# Fitting a minibinder to the helices of a tetratricopeptide repeat protein

How does a small binder cover a surface where isoleucines and aromatic rings lie beside charged glutamates? Burying hydrocarbon is generally favorable, but taking water from a carboxylate has a cost. That is the problem this tetratricopeptide repeat protein from Thermogemmatispora sp. poses to an 85-residue minibinder. All structures and outcomes here are computed, not measured.

Target: QIGIPQIICNILYEYGFVYLEQERFELAEKAFNEMLSFIPEGGQDLIALAQYGLARVAAAKGQLNQALSLARASAKVLELVGYRYAKEVRNWLRSICQD

Starting binder: PGFDFERFLAALEALADEAPSPAAKATIRRVQRRIREYADDHPELSPILDAYRKGERITASGVEALLPFLDFLKEEIIELLEEQQ

Each candidate is made from the best design so far and compared with it. Swapped residues are always the binder's, and the partners they touch are the target's.

## V63->T and L70->T

In binder helix 4, V63 rests against target Q22 and L70 against Y15. The candidate comes out far behind in the prediction. It has no reliable placement, but a shorter, more polar residue at 70 may cover the tyrosine poorly.

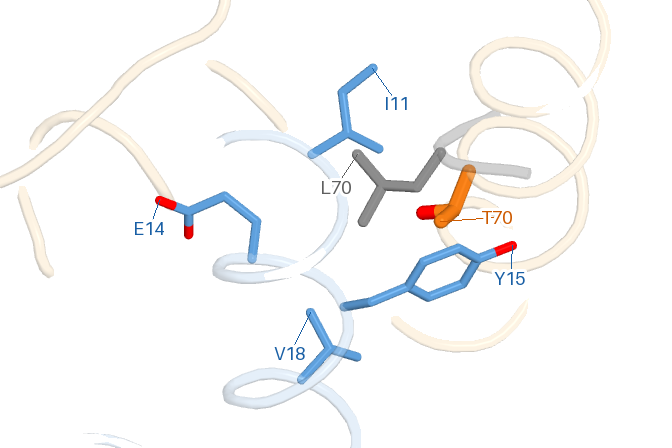
L70->T, overlaid on the earlier pose near target I11, E14, Y15 and V18, with the old side chain gray, the new orange and the target blue. Each close-up shows one of several predicted models, with close polar atoms joined by dashes; the description keeps to bonds found in a majority of the models.

## L15->V and L67->W

L15, in helix 1, touches target I4 and I7, while L67, in helix 4, lies against Y15, V18 and Y19. The modelled interface deteriorates sharply. No dependable pose emerges; tryptophan may be too bulky for the leucine's site.

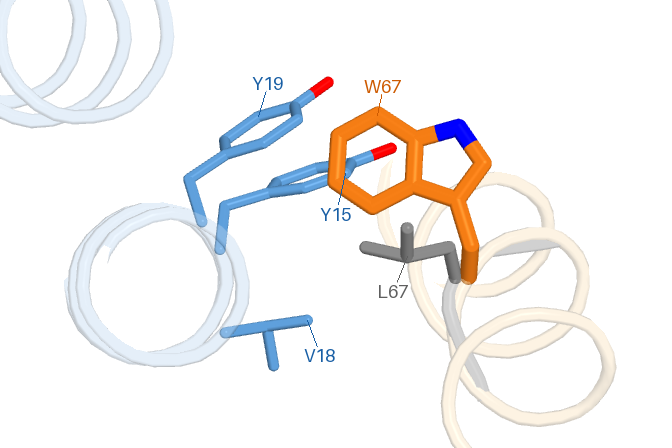
L67->W beside target Y15, V18 and Y19.

## R7->L, L15->F and I78->V

R7 sits near the like-charged target R84, L15 meets I4 and I7, and I78 meets I8 and F38. This candidate falls behind in the prediction. L7 has no steady partner, F15 adds I2 and G3, and V78 loses F38. That loss may outweigh any relief of repulsion.

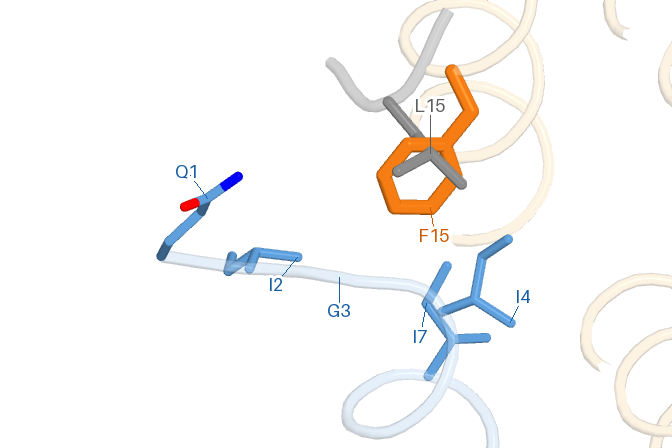
L15->F with target Q1, I2, G3, I4 and I7.

## F3->L, L67->Y and L70->V

F3, in the opening loop, touches target E14 and hydrogen-bonds to it through the backbone. L67 and L70 share Y15, with L67 also reaching V18 and Y19. The prediction puts the candidate far behind. Its placement is uncertain, perhaps because both leucines around Y15 change shape together.

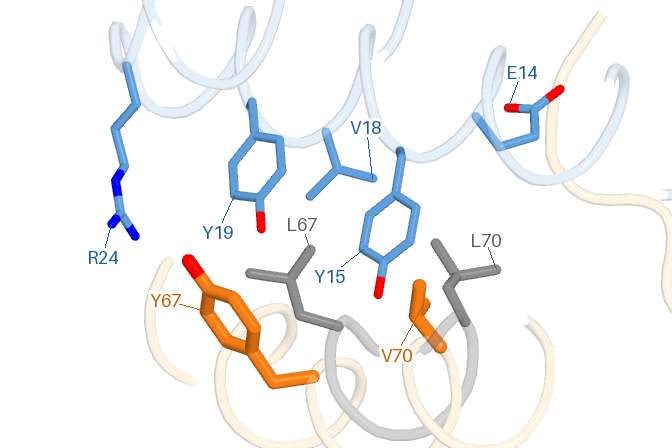
L67->Y and L70->V, overlaid on the earlier pose near target Y15, V18 and Y19.

## F8->L and L81->A

F8, in helix 1, covers target I7 and I11; L81, late in helix 4, contacts I4, P5, I8 and F38. The modelled interface holds about level, and the swaps are not kept. L8 only grazes I7, and A81 only I4. New contacts elsewhere, including a salt bridge from binder R57 to target E21, may compensate.

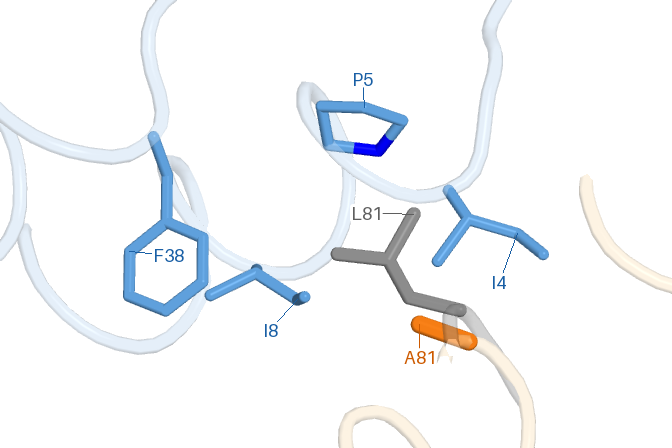
L81->A with target I4, P5, I8 and F38.

## F3->L, L15->R and I77->Q

F3 engages target E14, L15 touches I4 and I7, and I77, in helix 4, touches I7 and I8. The candidate comes out behind in the prediction. The pose shifts: L3 meets I7, Q77 meets I4 and P5, and R15 finds no lasting partner. Polar groups probably suit these isoleucines poorly.

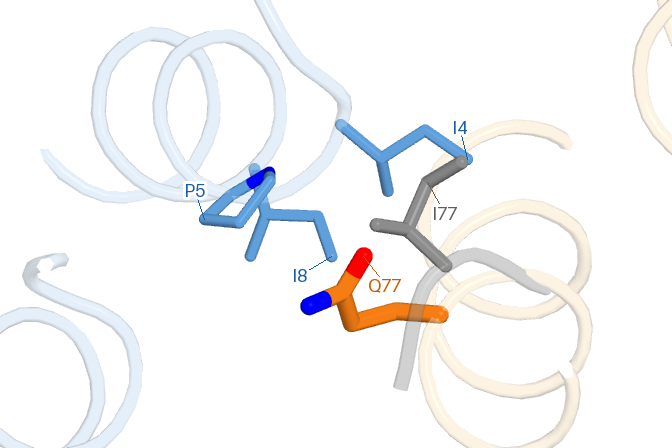
I77->Q near target I4, P5 and I8, with the old binder overlaid on the new pose.

## P1->M, A11->W and L81->I

P1 leans on target Y85, A11 on I7, and L81 on I4, P5, I8 and F38. The modelled interface deteriorates greatly. W11 adds I4 and hydrogen-bonds to the I2 backbone, but M1 makes only glancing contacts and I81 loses P5 and I8. Binder F8 also loses target I11, suggesting that the large indole disturbs its neighbors.

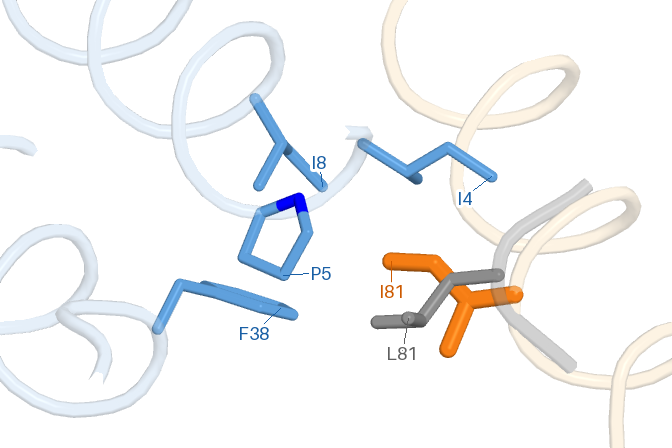
L81->I with target I4, P5, I8 and F38.

## G2->V and D71->V

G2 brushes target E14, while D71, in helix 4, touches and hydrogen-bonds to Y15. This pair lands far behind in the prediction. Both valines keep the contacts, but hydrogen bonding to Y15 disappears, as does binder Y52's bond to the E14 backbone. Lost polar interactions or a stiffer loop could be responsible.

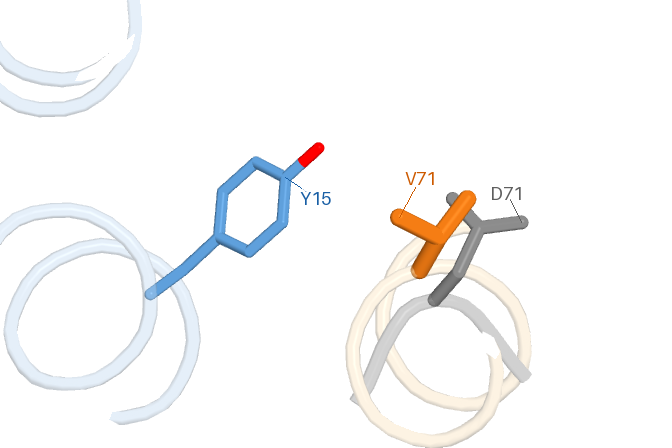
D71->V beside target Y15.

## R7->Q and I77->Y

R7 lies near target R84, and I77 against I7 and I8. The modelled interface deteriorates. Q7 has no stable contact, and Y77 trades I7 for I4, P5 and F38. Binder A11 and L15 also lose contacts, so the ring may displace helix 1.

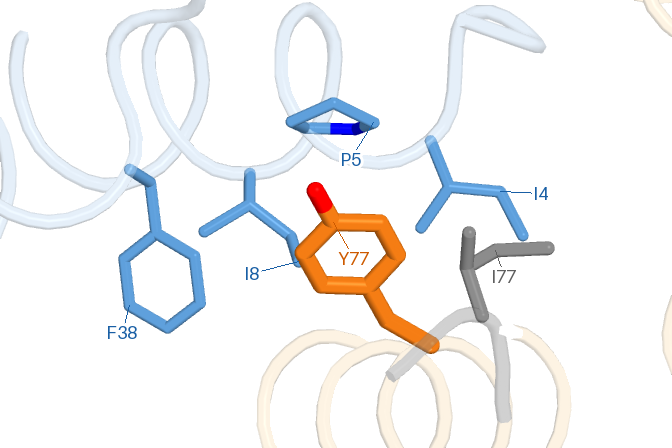
I77->Y near target I4, P5, I8 and F38, with the old binder overlaid on the new pose.

## P1->S, Y52->F and I77->L

P1 touches target Y85, and I77 touches I7 and I8. Y52, in helix 3, lies against E14 and V18 and hydrogen-bonds to E14. The candidate comes out ahead in the prediction and becomes the best design so far. S1 makes only faint contacts, F52 retains its neighbors without hydrogen bonds, and L77 keeps both isoleucines. Leucine may fit more comfortably, but the contacts do not explain the gain.

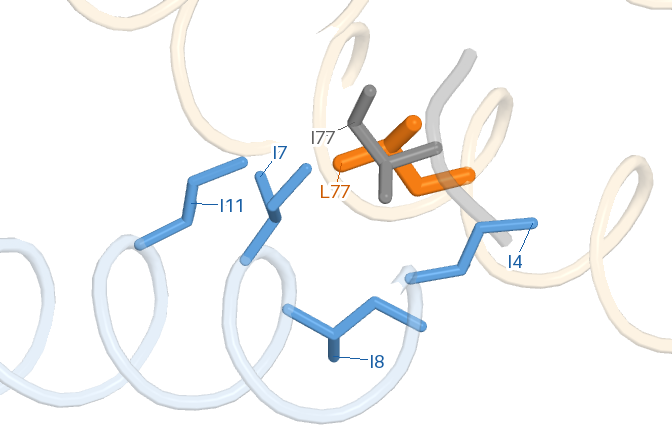
I77->L with target I4, I7, I8 and I11.

## G2->K and E18->L

The G2 backbone now hydrogen-bonds to target E14, and E18, in helix 1, bonds to Q1. The modelled interface deteriorates severely. No trustworthy pose remains, possibly because the loop needs glycine's flexibility or because leucine's side chain cannot hydrogen-bond.

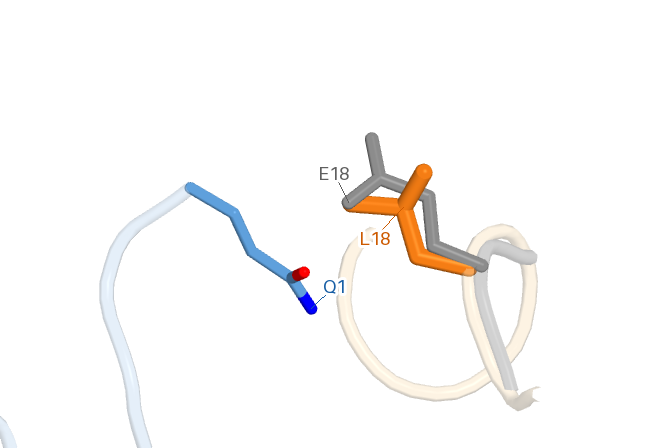
E18->L, overlaid on the earlier pose near target Q1.

## L15->P, L73->Q and Q84->M

All three make light contacts: L15 around target I4 and I7, L73 with I11, and Q84 with I4. The candidate finishes far behind in the prediction and cannot be placed reliably. Proline, lacking a backbone NH, may disrupt helix 1.

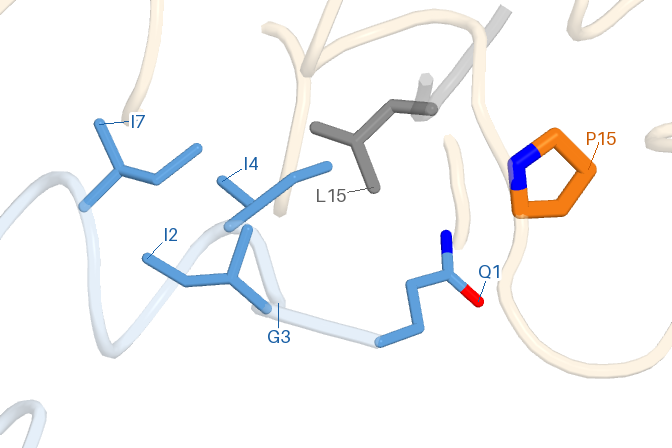
L15->P, overlaid on the earlier pose near target I2, G3, I4 and I7.

## V63->T, L77->W and L81->Y

V63 meets target Q22, L77 meets I7 and I8, and L81 meets I4, P5, I8 and F38. The modelled interface deteriorates markedly. Yet T63 gains a hydrogen bond to Q22, W77 adds I4 and I11, and Y81 keeps its partners. Contacts alone do not explain this; crowding by the rings might.

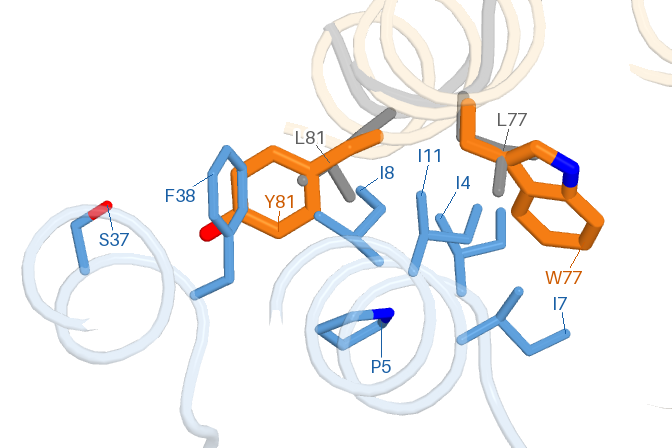
L77->W and L81->Y with target I4, P5, I7, I8, I11 and F38.

## L15->F, K74->H and L81->Y

L15 skims the target's N-terminus, and L81 occupies the patch around I4 and F38. K74, in helix 4, touches L12 and forms a salt bridge with E34. In the prediction, the candidate trails badly. F15 makes closer contact, Y81 keeps its neighbors, and H74 replaces the bridge with a hydrogen bond. Added bulk or lost charge pairing may be the cost.

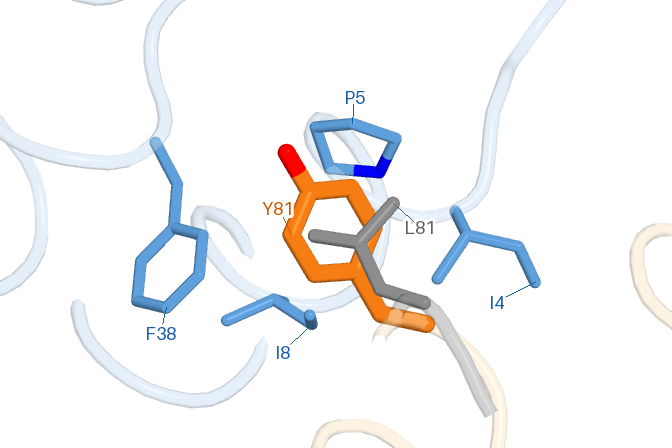
L81->Y with target I4, P5, I8 and F38.

## F8->L, A11->L and K74->R

F8 covers target I7 and I11, A11 touches I7, and K74 engages L12 and E34. The modelled interface deteriorates. R74 preserves the salt bridge and L11 adds I2, while L8 loses I11. Since F8->L appears earlier in a level candidate, enlarging position 11 is a plausible suspect.

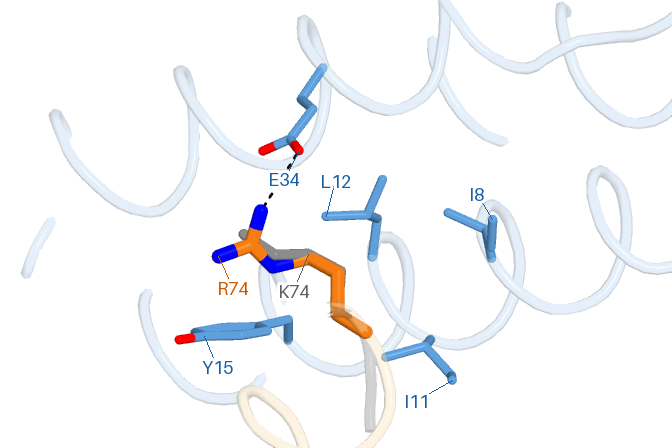
K74->R with target I8, I11, L12, Y15 and E34.

## L15->I and D71->R

L15 lightly touches target I2, G3, I4 and I7, and D71 now simply rests on Y15. The modelled interface improves, and both swaps carry forward. I15 settles against G3 and I4, while R71 keeps Y15. A snugger isoleucine or a positive charge near the target's glutamates could help.

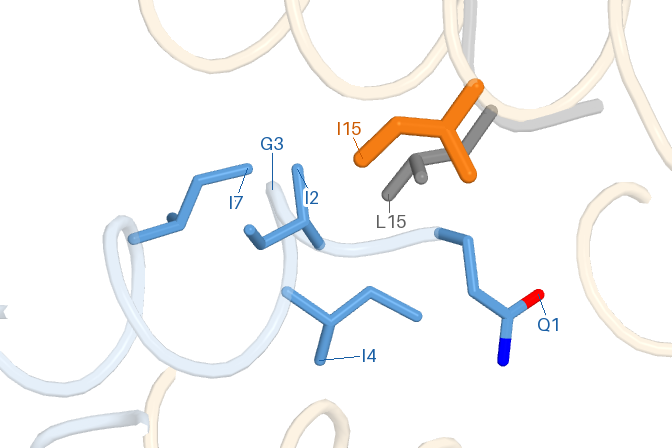
L15->I with target Q1, I2, G3, I4 and I7.

## F52->Y, K74->A and L81->N

F52 contacts target E14 and V18, K74 touches L12 and pairs with E34, and L81 meets I4, P5 and F38. The prediction puts this candidate ahead, and its swaps are kept. Y52 regains a hydrogen bond to E14, A74 only brushes I11 and L12, and N81 touches I4 and I8. Binder R71 takes over the E34 salt bridge and binder L73 closes on I11, which may make the lysine dispensable.

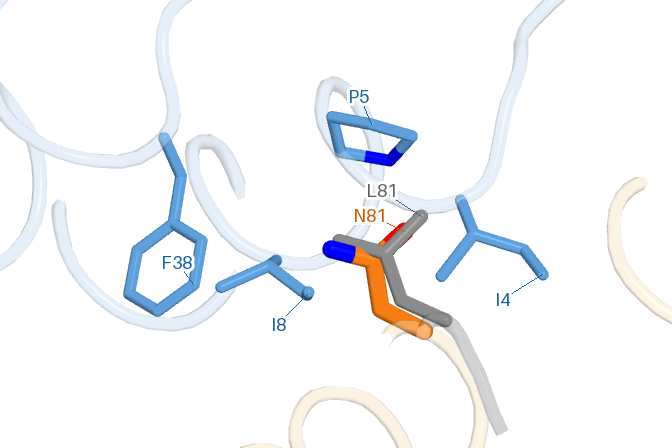
L81->N with target I4, P5, I8 and F38.

## What this target wants from a binder

That last candidate is the best overall, far ahead of the start in the prediction, with a confidently modelled interface. Its net swaps are P1->S, L15->I, D71->R, K74->A, I77->L and L81->N.

Final binder: SGFDFERFLAALEAIADEAPSPAAKATIRRVQRRIREYADDHPELSPILDAYRKGERITASGVEALLPFLRFLAEELIELNEEQQ

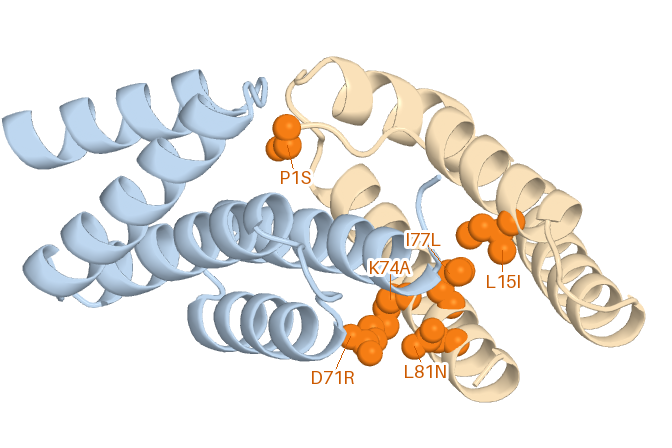
The final complex, with the target pale blue, the binder pale orange and side chains that differ from the start as orange spheres.

Because the swaps come in groups, individual preferences remain inferences. The predictions favor medium-sized aliphatic side chains along binder helix 4: L67 and L70 around target Y15, and L73, L77, I78 and L80 along target I4, I7, I8, I11 and F38. Helix 1 completes the cover with aromatic F8, small A11 and branched I15. For the target's glutamates, they favor binder Y52 against E14, though phenylalanine is tolerated, and a positive partner for E34, here R71. Binder position 81 accepts a smaller or polar residue.

The predictions disfavor candidates with large rings at binder positions 11, 15, 67, 77 or 81, shorter residues at 70 or 78, proline or arginine at 15, or a replacement for G2. On this surface, a matching shape appears to matter more than added contact.